# Shaping a minibinder for an FHA domain

A serine sits on a strand of this target, just beyond two prolines and a glycine, offering both its hydroxyl and its backbone for hydrogen bonding. The target is an FHA domain-containing protein from Actinomycetota, and the binder is a helical miniprotein of 94 residues.

Target: MSVTAEDPKHDLTSTINLSSLKALSPHVAAIMDSLSEEERSVLAKLPPGSAMLLVVSGPARGSRFLLNIGSTRIGRSPESDIFLDDVTVSRSHAVVEHSVGSNYLVKDVGSLNGTYVDGVVTNERVLSNGSELHIGKYKLVFFINDKNLFAKP

Starting binder: MDIERYVEETAEELEEAYENGEISYEEFKERAKEYADRGLELLEENGLMSKKEAKKDRKKFRKLFKKLANDPELYYDFFEDIHSYLYAVVLMNQ

Computed backbone of the complex, before any changes:
């Protein structure tokens, strides 16, 4: 396919609709209800096509990390893109991969304590809105402003 | 500040020119690389991205542009991802 099927002038200034996000499932609604006003304000700024991880547990609660194109490395190493400074986190713990035209995928890269998605130890998992990552003592929640979230009532 | 305008308007103009056949794929590729480099430079200059972060992203994007050079559909998708990413950095730091 040489061009997209969509209108090339789609509006990147559209931000995530928090009500639409909550409507995705009771699980996502519960997460949204547990966020502070400040945390929800940050989430609302996420433009279409972008994704982030939000720390919801621990001393770094409220920290947000915009996910990059390609690989985003998570670990205790200073070389990590998401630096989680705690001994329960391996130096090279996990990576979130976003291949162009594809989903976001978390991979454990040989961590000592494992990478959990929604409470299940995971070698590799596709992330969706509300996915909960446990890495060491950190709990992070994945959010994406998927262009299709605003396409249907 | 003009960074938000640059990030949005430059990308839209390039996308339209390519989609309307006004520029070739070879021209689109060159301008997409220029857009990414300039966008990262502006983020760094305005304190929205550290020098280290900008250097990492520049290297990563350069490798992806090279990897995707022979796949115009994915190249275009990558350009749109860059546009969204740069814009997200601007918006989330306001």
């Amino acid at each position: 396919m040489s061009v997209t099927a969509e209108d090339p002038k789609h509006d990147l200034t559209s931000t995530i609709n928090l009500s639409s996000l909550k409507a995705l499932s009771p699980h996502v609604a519960a997460i949204m209800d547990s966020l502070s006003e400040e945390e929800r304000s940050v989430l609302a700024k996420l433009p279409p096509g972008s994704a982030m991880l939000l720390v919801v547990s621990g001393p770094a609660r409220g920290s947000r990390f915009l996910l990059n194109i390609g690989s985003t490395r998570i670990g205790r190493s200073p070389e990590s893109d998401i630096f989680l400074d705690d001994v329960t986190v391996s130096r090279s713990h996990a990576v979130v991969e976003h291949s162009v035209g594809s989903n976001y995928l978390v991979k454990d890269v040989g961590s000592l304590n494992g990478t959990y998605v929604d409470g299940v130890v995971t070698n590799e998992r596709v992330l969706s809105n509300g996915s909960e990552l446990h890495i060491g003592k950190y709990k992070l929640v994945f959010f994406i402003n998927d262009k299709n979230l605003f396409a249907k009532p | 500040m003009d960074i938000e305008r640059y990030v949005e308007e430059t990308a839209e103009e390039l996308e339209e020119a390519y989609e309307n056949g006004e520029i070739s794929y070879e021209e689109f590729k060159e301008r997409a690389k220029e857009y990414a480099d300039r966008g990262l430079e502006l983020l760094e200059e305005n304190g929205l991205m550290s020098k280290k972060e900008a250097k990492k992203d520049r290297k990563k994007f350069r490798k992806l542009f090279k990897k995707l050079a022979n796949d115009p559909e994915l190249y275009y998708d990558f350009f749109e991802d860059i546009h969204s990413y740069l814009y997200a950095v601007v918006l989330m730091n306001q």

That serine is the target's S50, and the binder meets the surface around it mainly with helices 3 and 4. All structures are computed, and each effect comes from comparing modelled interfaces, with nothing measured. Every round makes its swaps on the incumbent, the best design so far. Swapped positions always belong to the binder.

## Round 1: L68Q+H83F+S84D

What do a new amide, phenyl ring and acid do together?

Prediction: The set is expected to reduce affinity, and no reliable pose emerges. In the incumbent, L68 rests on target V100, H83 on target L12, and S84 hydrogen-bonds to target S50 and the backbone of P48. Aspartate may fit poorly there, since its side chain cannot donate a hydrogen bond.

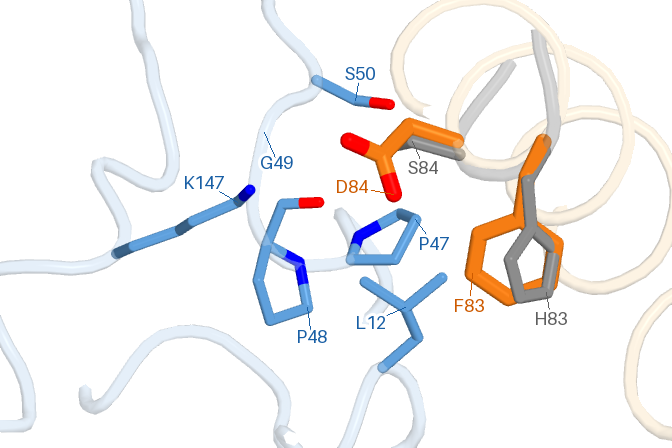
S84D and H83F laid onto the earlier pose near target L12, P48 and S50, with old side chains gray, new ones orange and target residues blue. In every panel, a dashed line is a polar contact in that particular model; only those that persist from model to model count as bonds in the text.

## Round 2: E8D+D81G+Q94A

How does the binder fare with three shorter residues?

Prediction: Binding is predicted to be impaired, with placement uncertain. E8 and Q94 only graze the target, whereas binder D81 lies against target I69. Glycine removes that side chain and may loosen helix 4.

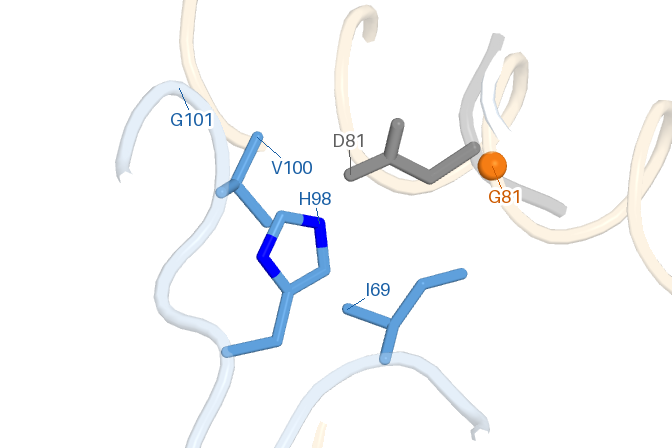
D81G near target I69, H98 and V100.

## Round 3: E16Q+D81H+Y85Q

What if histidine takes position 81, alongside two new glutamines?

Prediction: This is computed to be strongly unfavorable, and no pose is trustworthy. E16 has no lasting contact to lose, but Y85 covers target L66 and N68. Polar glutamine is probably a poor substitute against leucine.

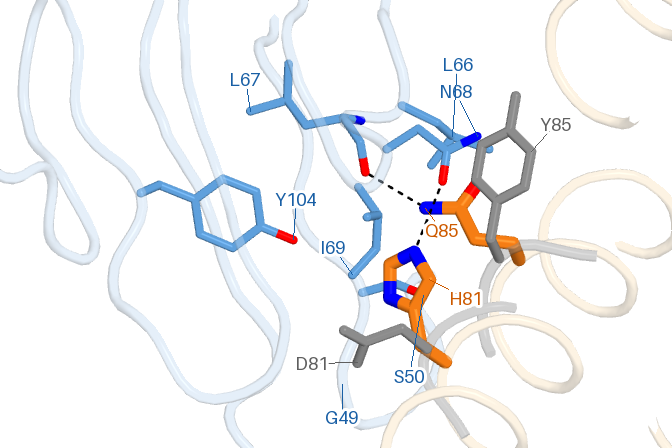
D81H and Y85Q near target L66, N68 and I69.

## Round 4: Y85L+L91I

Does helix 4 suit a leucine and an isoleucine here?

Prediction: The pair is expected to enhance affinity and becomes the incumbent. L85 keeps tyrosine's contact with target L66 but gives up N68. I91 settles against target K45, which leucine only brushed, so the gain may come from there.

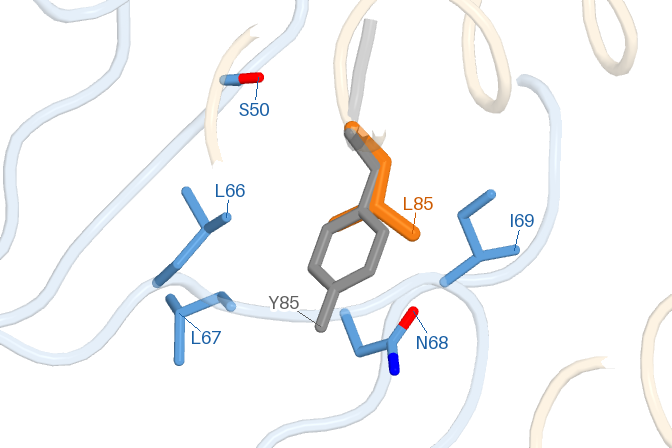
Y85L near target L66, L67 and N68.

## Round 5: E15L+D57H

What follows from replacing acids in helices 1 and 3?

Prediction: These swaps are predicted to impair binding severely, leaving no dependable pose. E15 hydrogen-bonds to target H10, and D57 to target N68. Leucine cannot make the former bond, and histidine may have the wrong shape for the latter.

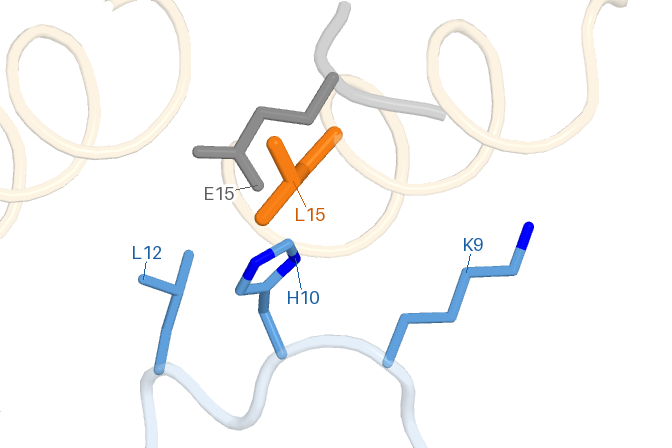
E15L near target K9, H10 and L12.

## Round 6: K56Y+D77W+S84F

How are three new aromatic rings received?

Prediction: Affinity is expected to fall sharply, and the complex cannot be placed reliably. Tyrosine cannot keep K56's salt bridge to target D81, while D77 merely skims target V100. Phenylalanine lacks S84's hydroxyl and probably crowds the target's P48 to S50 stretch.

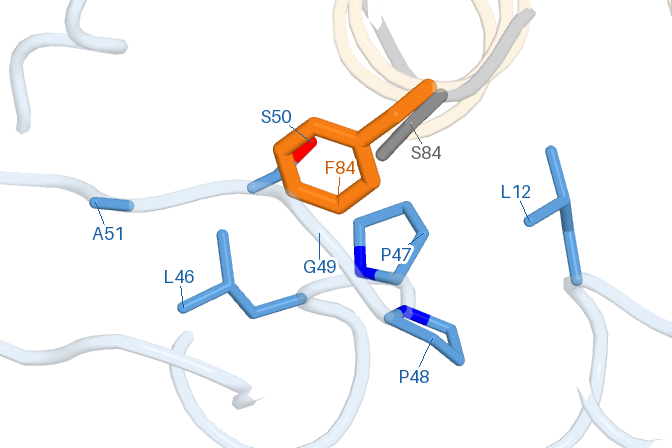
S84F laid onto the earlier pose near target P48, G49 and S50.

## Round 7: F78Q+E80Q+Y87I

What happens when helix 4 trades two rings and an acid?

Prediction: The trade is computed to be highly unfavorable, with no credible pose. F78 bridges target I69 and V100, Y87 lies on target L12 and P47, and E80 touches target K9. Losing both broad rings plausibly leaves that nonpolar surface poorly covered.

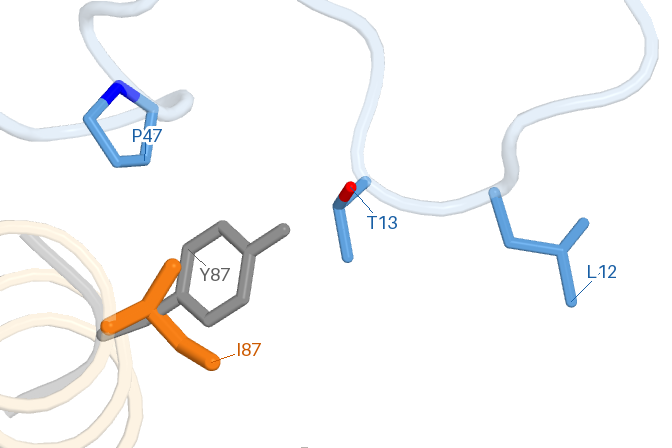
Y87I near target L12, T13 and P47.

## Round 8: Y76M+H83A

And if methionine and alanine replace two other rings?

Prediction: This pair is predicted to improve binding and is carried forward. Position 76 loses its faint contact with target K9 and H10, and A83 hardly reaches target L12. Elsewhere, binder E80 gains target H10 and binder M92 gains target L66, suggesting that less bulk lets helix 4 seat better.

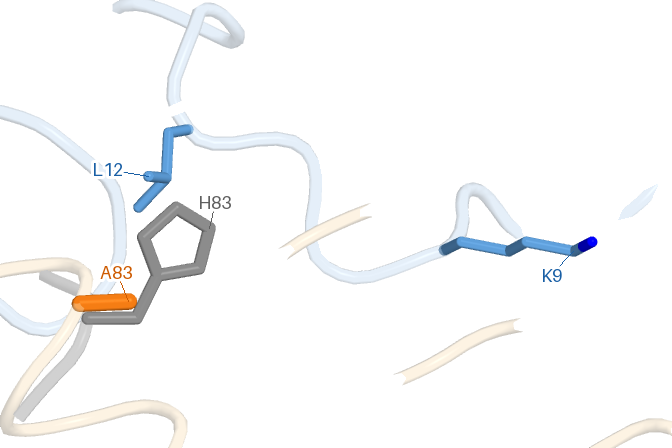
H83A near target K9 and L12.

## Round 9: E8D+K60S+M92I

What comes of two shorter side chains and a branched one?

Prediction: They are expected to reduce affinity greatly, and the pose is unresolved. E8 leans on target L12, K60 hydrogen-bonds to target N68 and the I69 backbone, and M92 touches target V42 and L66. Each replacement has less reach, which may explain the loss.

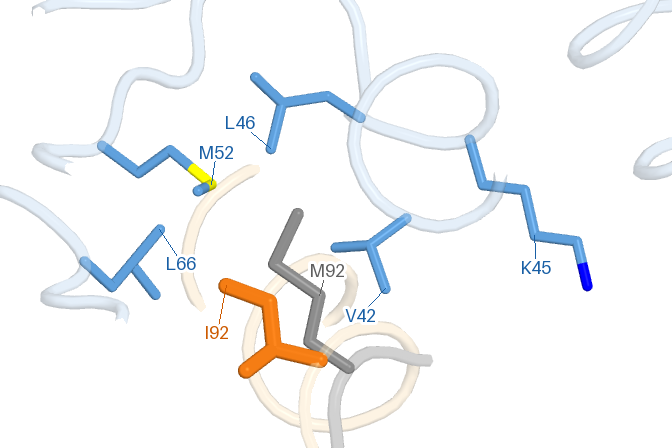
M92I near target V42, L46 and L66.

## Round 10: L68Y+N70D+E80M

How do tyrosine, aspartate and methionine perform as a set?

Prediction: The combination is computed to be unfavorable. Y68 stays on target V100, and position 70 remains out of contact. The likelier cost is M80, which forfeits glutamate's hydrogen bond to target H10 and salt bridge to target K147, leaving only a light touch on H10.

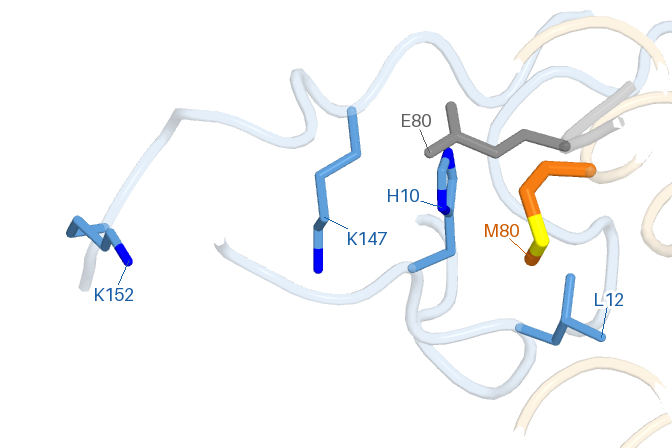
E80M near target H10, L12 and K147.

## Round 11: E16R+L74K+S84A

What about two positive charges plus an alanine?

Prediction: Binding is predicted to be badly impaired. R16 loses the salt bridge E16 now makes with target K9, and K74 only grazes target V100, where leucine sat firmly. A84 drops the hydrogen bonds to target P48 and S50. Binder E80 also leaves target H10, and a new salt bridge from binder K52 to target E79 does not compensate.

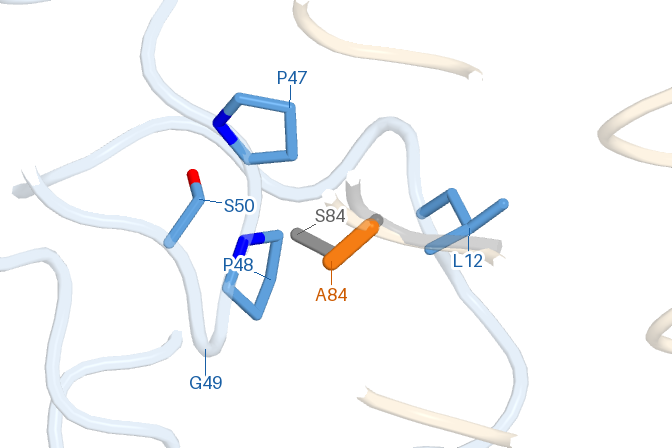
S84A near target P48, G49 and S50.

## Round 12: F61Y+E80K+L85Y

What results from adding a hydroxyl, reversing a charge and restoring a tyrosine?

Prediction: Together they are expected to enhance affinity, giving a new incumbent. Y61 keeps target I69 and adds a hydrogen bond to N68. K80 leaves target H10 and K147 to lie along L149 and F150, a surface its long carbon chain plausibly suits. Y85 covers target L66, L67 and N68, which the incumbent's leucine scarcely engages.

Binder E15 and L64 also gain target F150 and I69, respectively, although binder D81 leaves I69 and S84 loses its bonds to target S50. Both directions of the position 85 swap appear in winning sets, so neither earns credit alone.

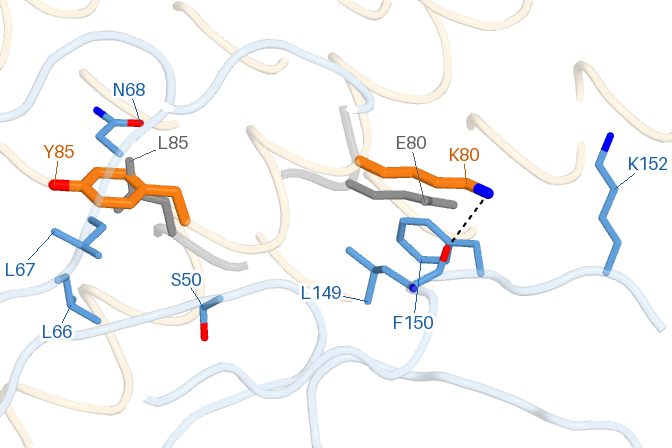
E80K and L85Y near target L66, N68, L149 and F150.

## Round 13: K60R+L68Y+D81L

Where do arginine, tyrosine and leucine take the design?

Prediction: The trio is computed to be favorable and takes over as incumbent. R60 lies along target N68 and I69 and extends its backbone hydrogen bonding from I69 to S71. Y68 adds a bond to the target V100 backbone, though the same swap was in round 10's losing set.

L81 trades aspartate's hydrogen bond to target H98 for packing against G49, H98, V100 and F150, probably filling a largely nonpolar hollow. Target F150 passes from binder E15 to D77, and S84 regains its bonds to target S50.

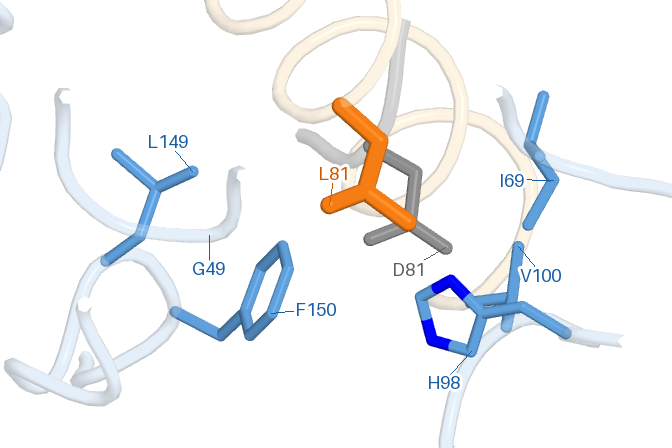
D81L near target G49, H98, V100 and F150.

## Round 14: G39S+F78L+S84T

What do three fairly conservative swaps accomplish?

Prediction: They are predicted to impair binding greatly, and no convincing pose remains. G39 makes no persistent target contact. Leucine may span target I69 and V100 less well than F78, and threonine's extra methyl may crowd S84's spot beside target P48 and S50.

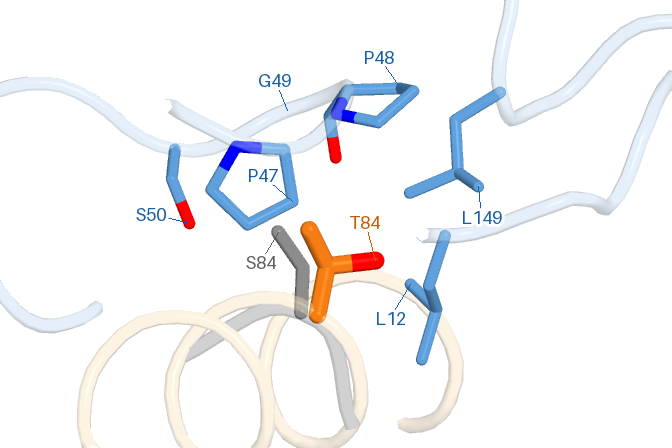
S84T laid onto the earlier pose near target P48, G49 and S50.

## Round 15: R60N+L64A+V89T

What if helix 3 gets shorter side chains and helix 4 a threonine?

Prediction: Expect a steep reduction in affinity. N60 and A64 lose steady contact, including their hold on target I69, while T89 brushes target L66 as valine did. Binder Y61 also slips off I69, and binder D77 and K80 leave target F150 and L149, suggesting that the loosening spreads.

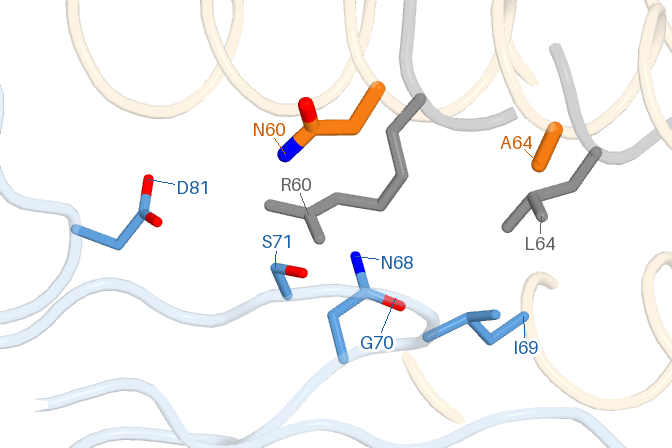
R60N and L64A near target N68, I69 and S71.

## The resulting design

The best design comes from round 13 and carries K60R+F61Y+L68Y+Y76M+E80K+D81L+H83A+L91I. Its modelled interface is confident, and it is predicted to bind far better than the start.

Final binder: MDIERYVEETAEELEEAYENGEISYEEFKERAKEYADRGLELLEENGLMSKKEAKKDRKRYRKLFKKYANDPELYMDFFKLIASYLYAVVIMNQ

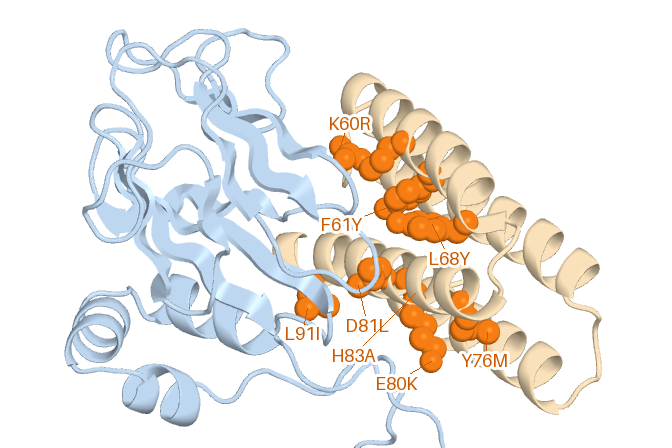
The whole final complex, with the target pale blue, the binder pale orange and side chains that differ from the start as orange spheres.

## What this target wants

No swap was tried alone, so these preferences are inferences. The predictions favor covering the target's I69 and V100 with large nonpolar side chains: binder Y61, L64, Y68, L74, F78 and L81. Around that core they favor polar partners, with binder D57 and Y61 bonding to target N68, a long basic residue at 60 reaching the target backbone, and binder K56 pairing with target D81.

Along helix 4, they favor lysine at 80 against target L149 and F150, alanine at 83, and serine at 84 beside target P48 and S50. Further along, binder Y85, Y87, A88, I91 and M92 supply nonpolar surface for target L12, K45, P47 and L66, with leucine also tolerated at 85.

The predictions argue against replacing S84, since every set that does so loses, whether with aspartate, phenylalanine, alanine or threonine. They also discourage shortening positions 60 and 64, removing the rings at 78 and 87, and putting lysine at 74 or glutamine at 85.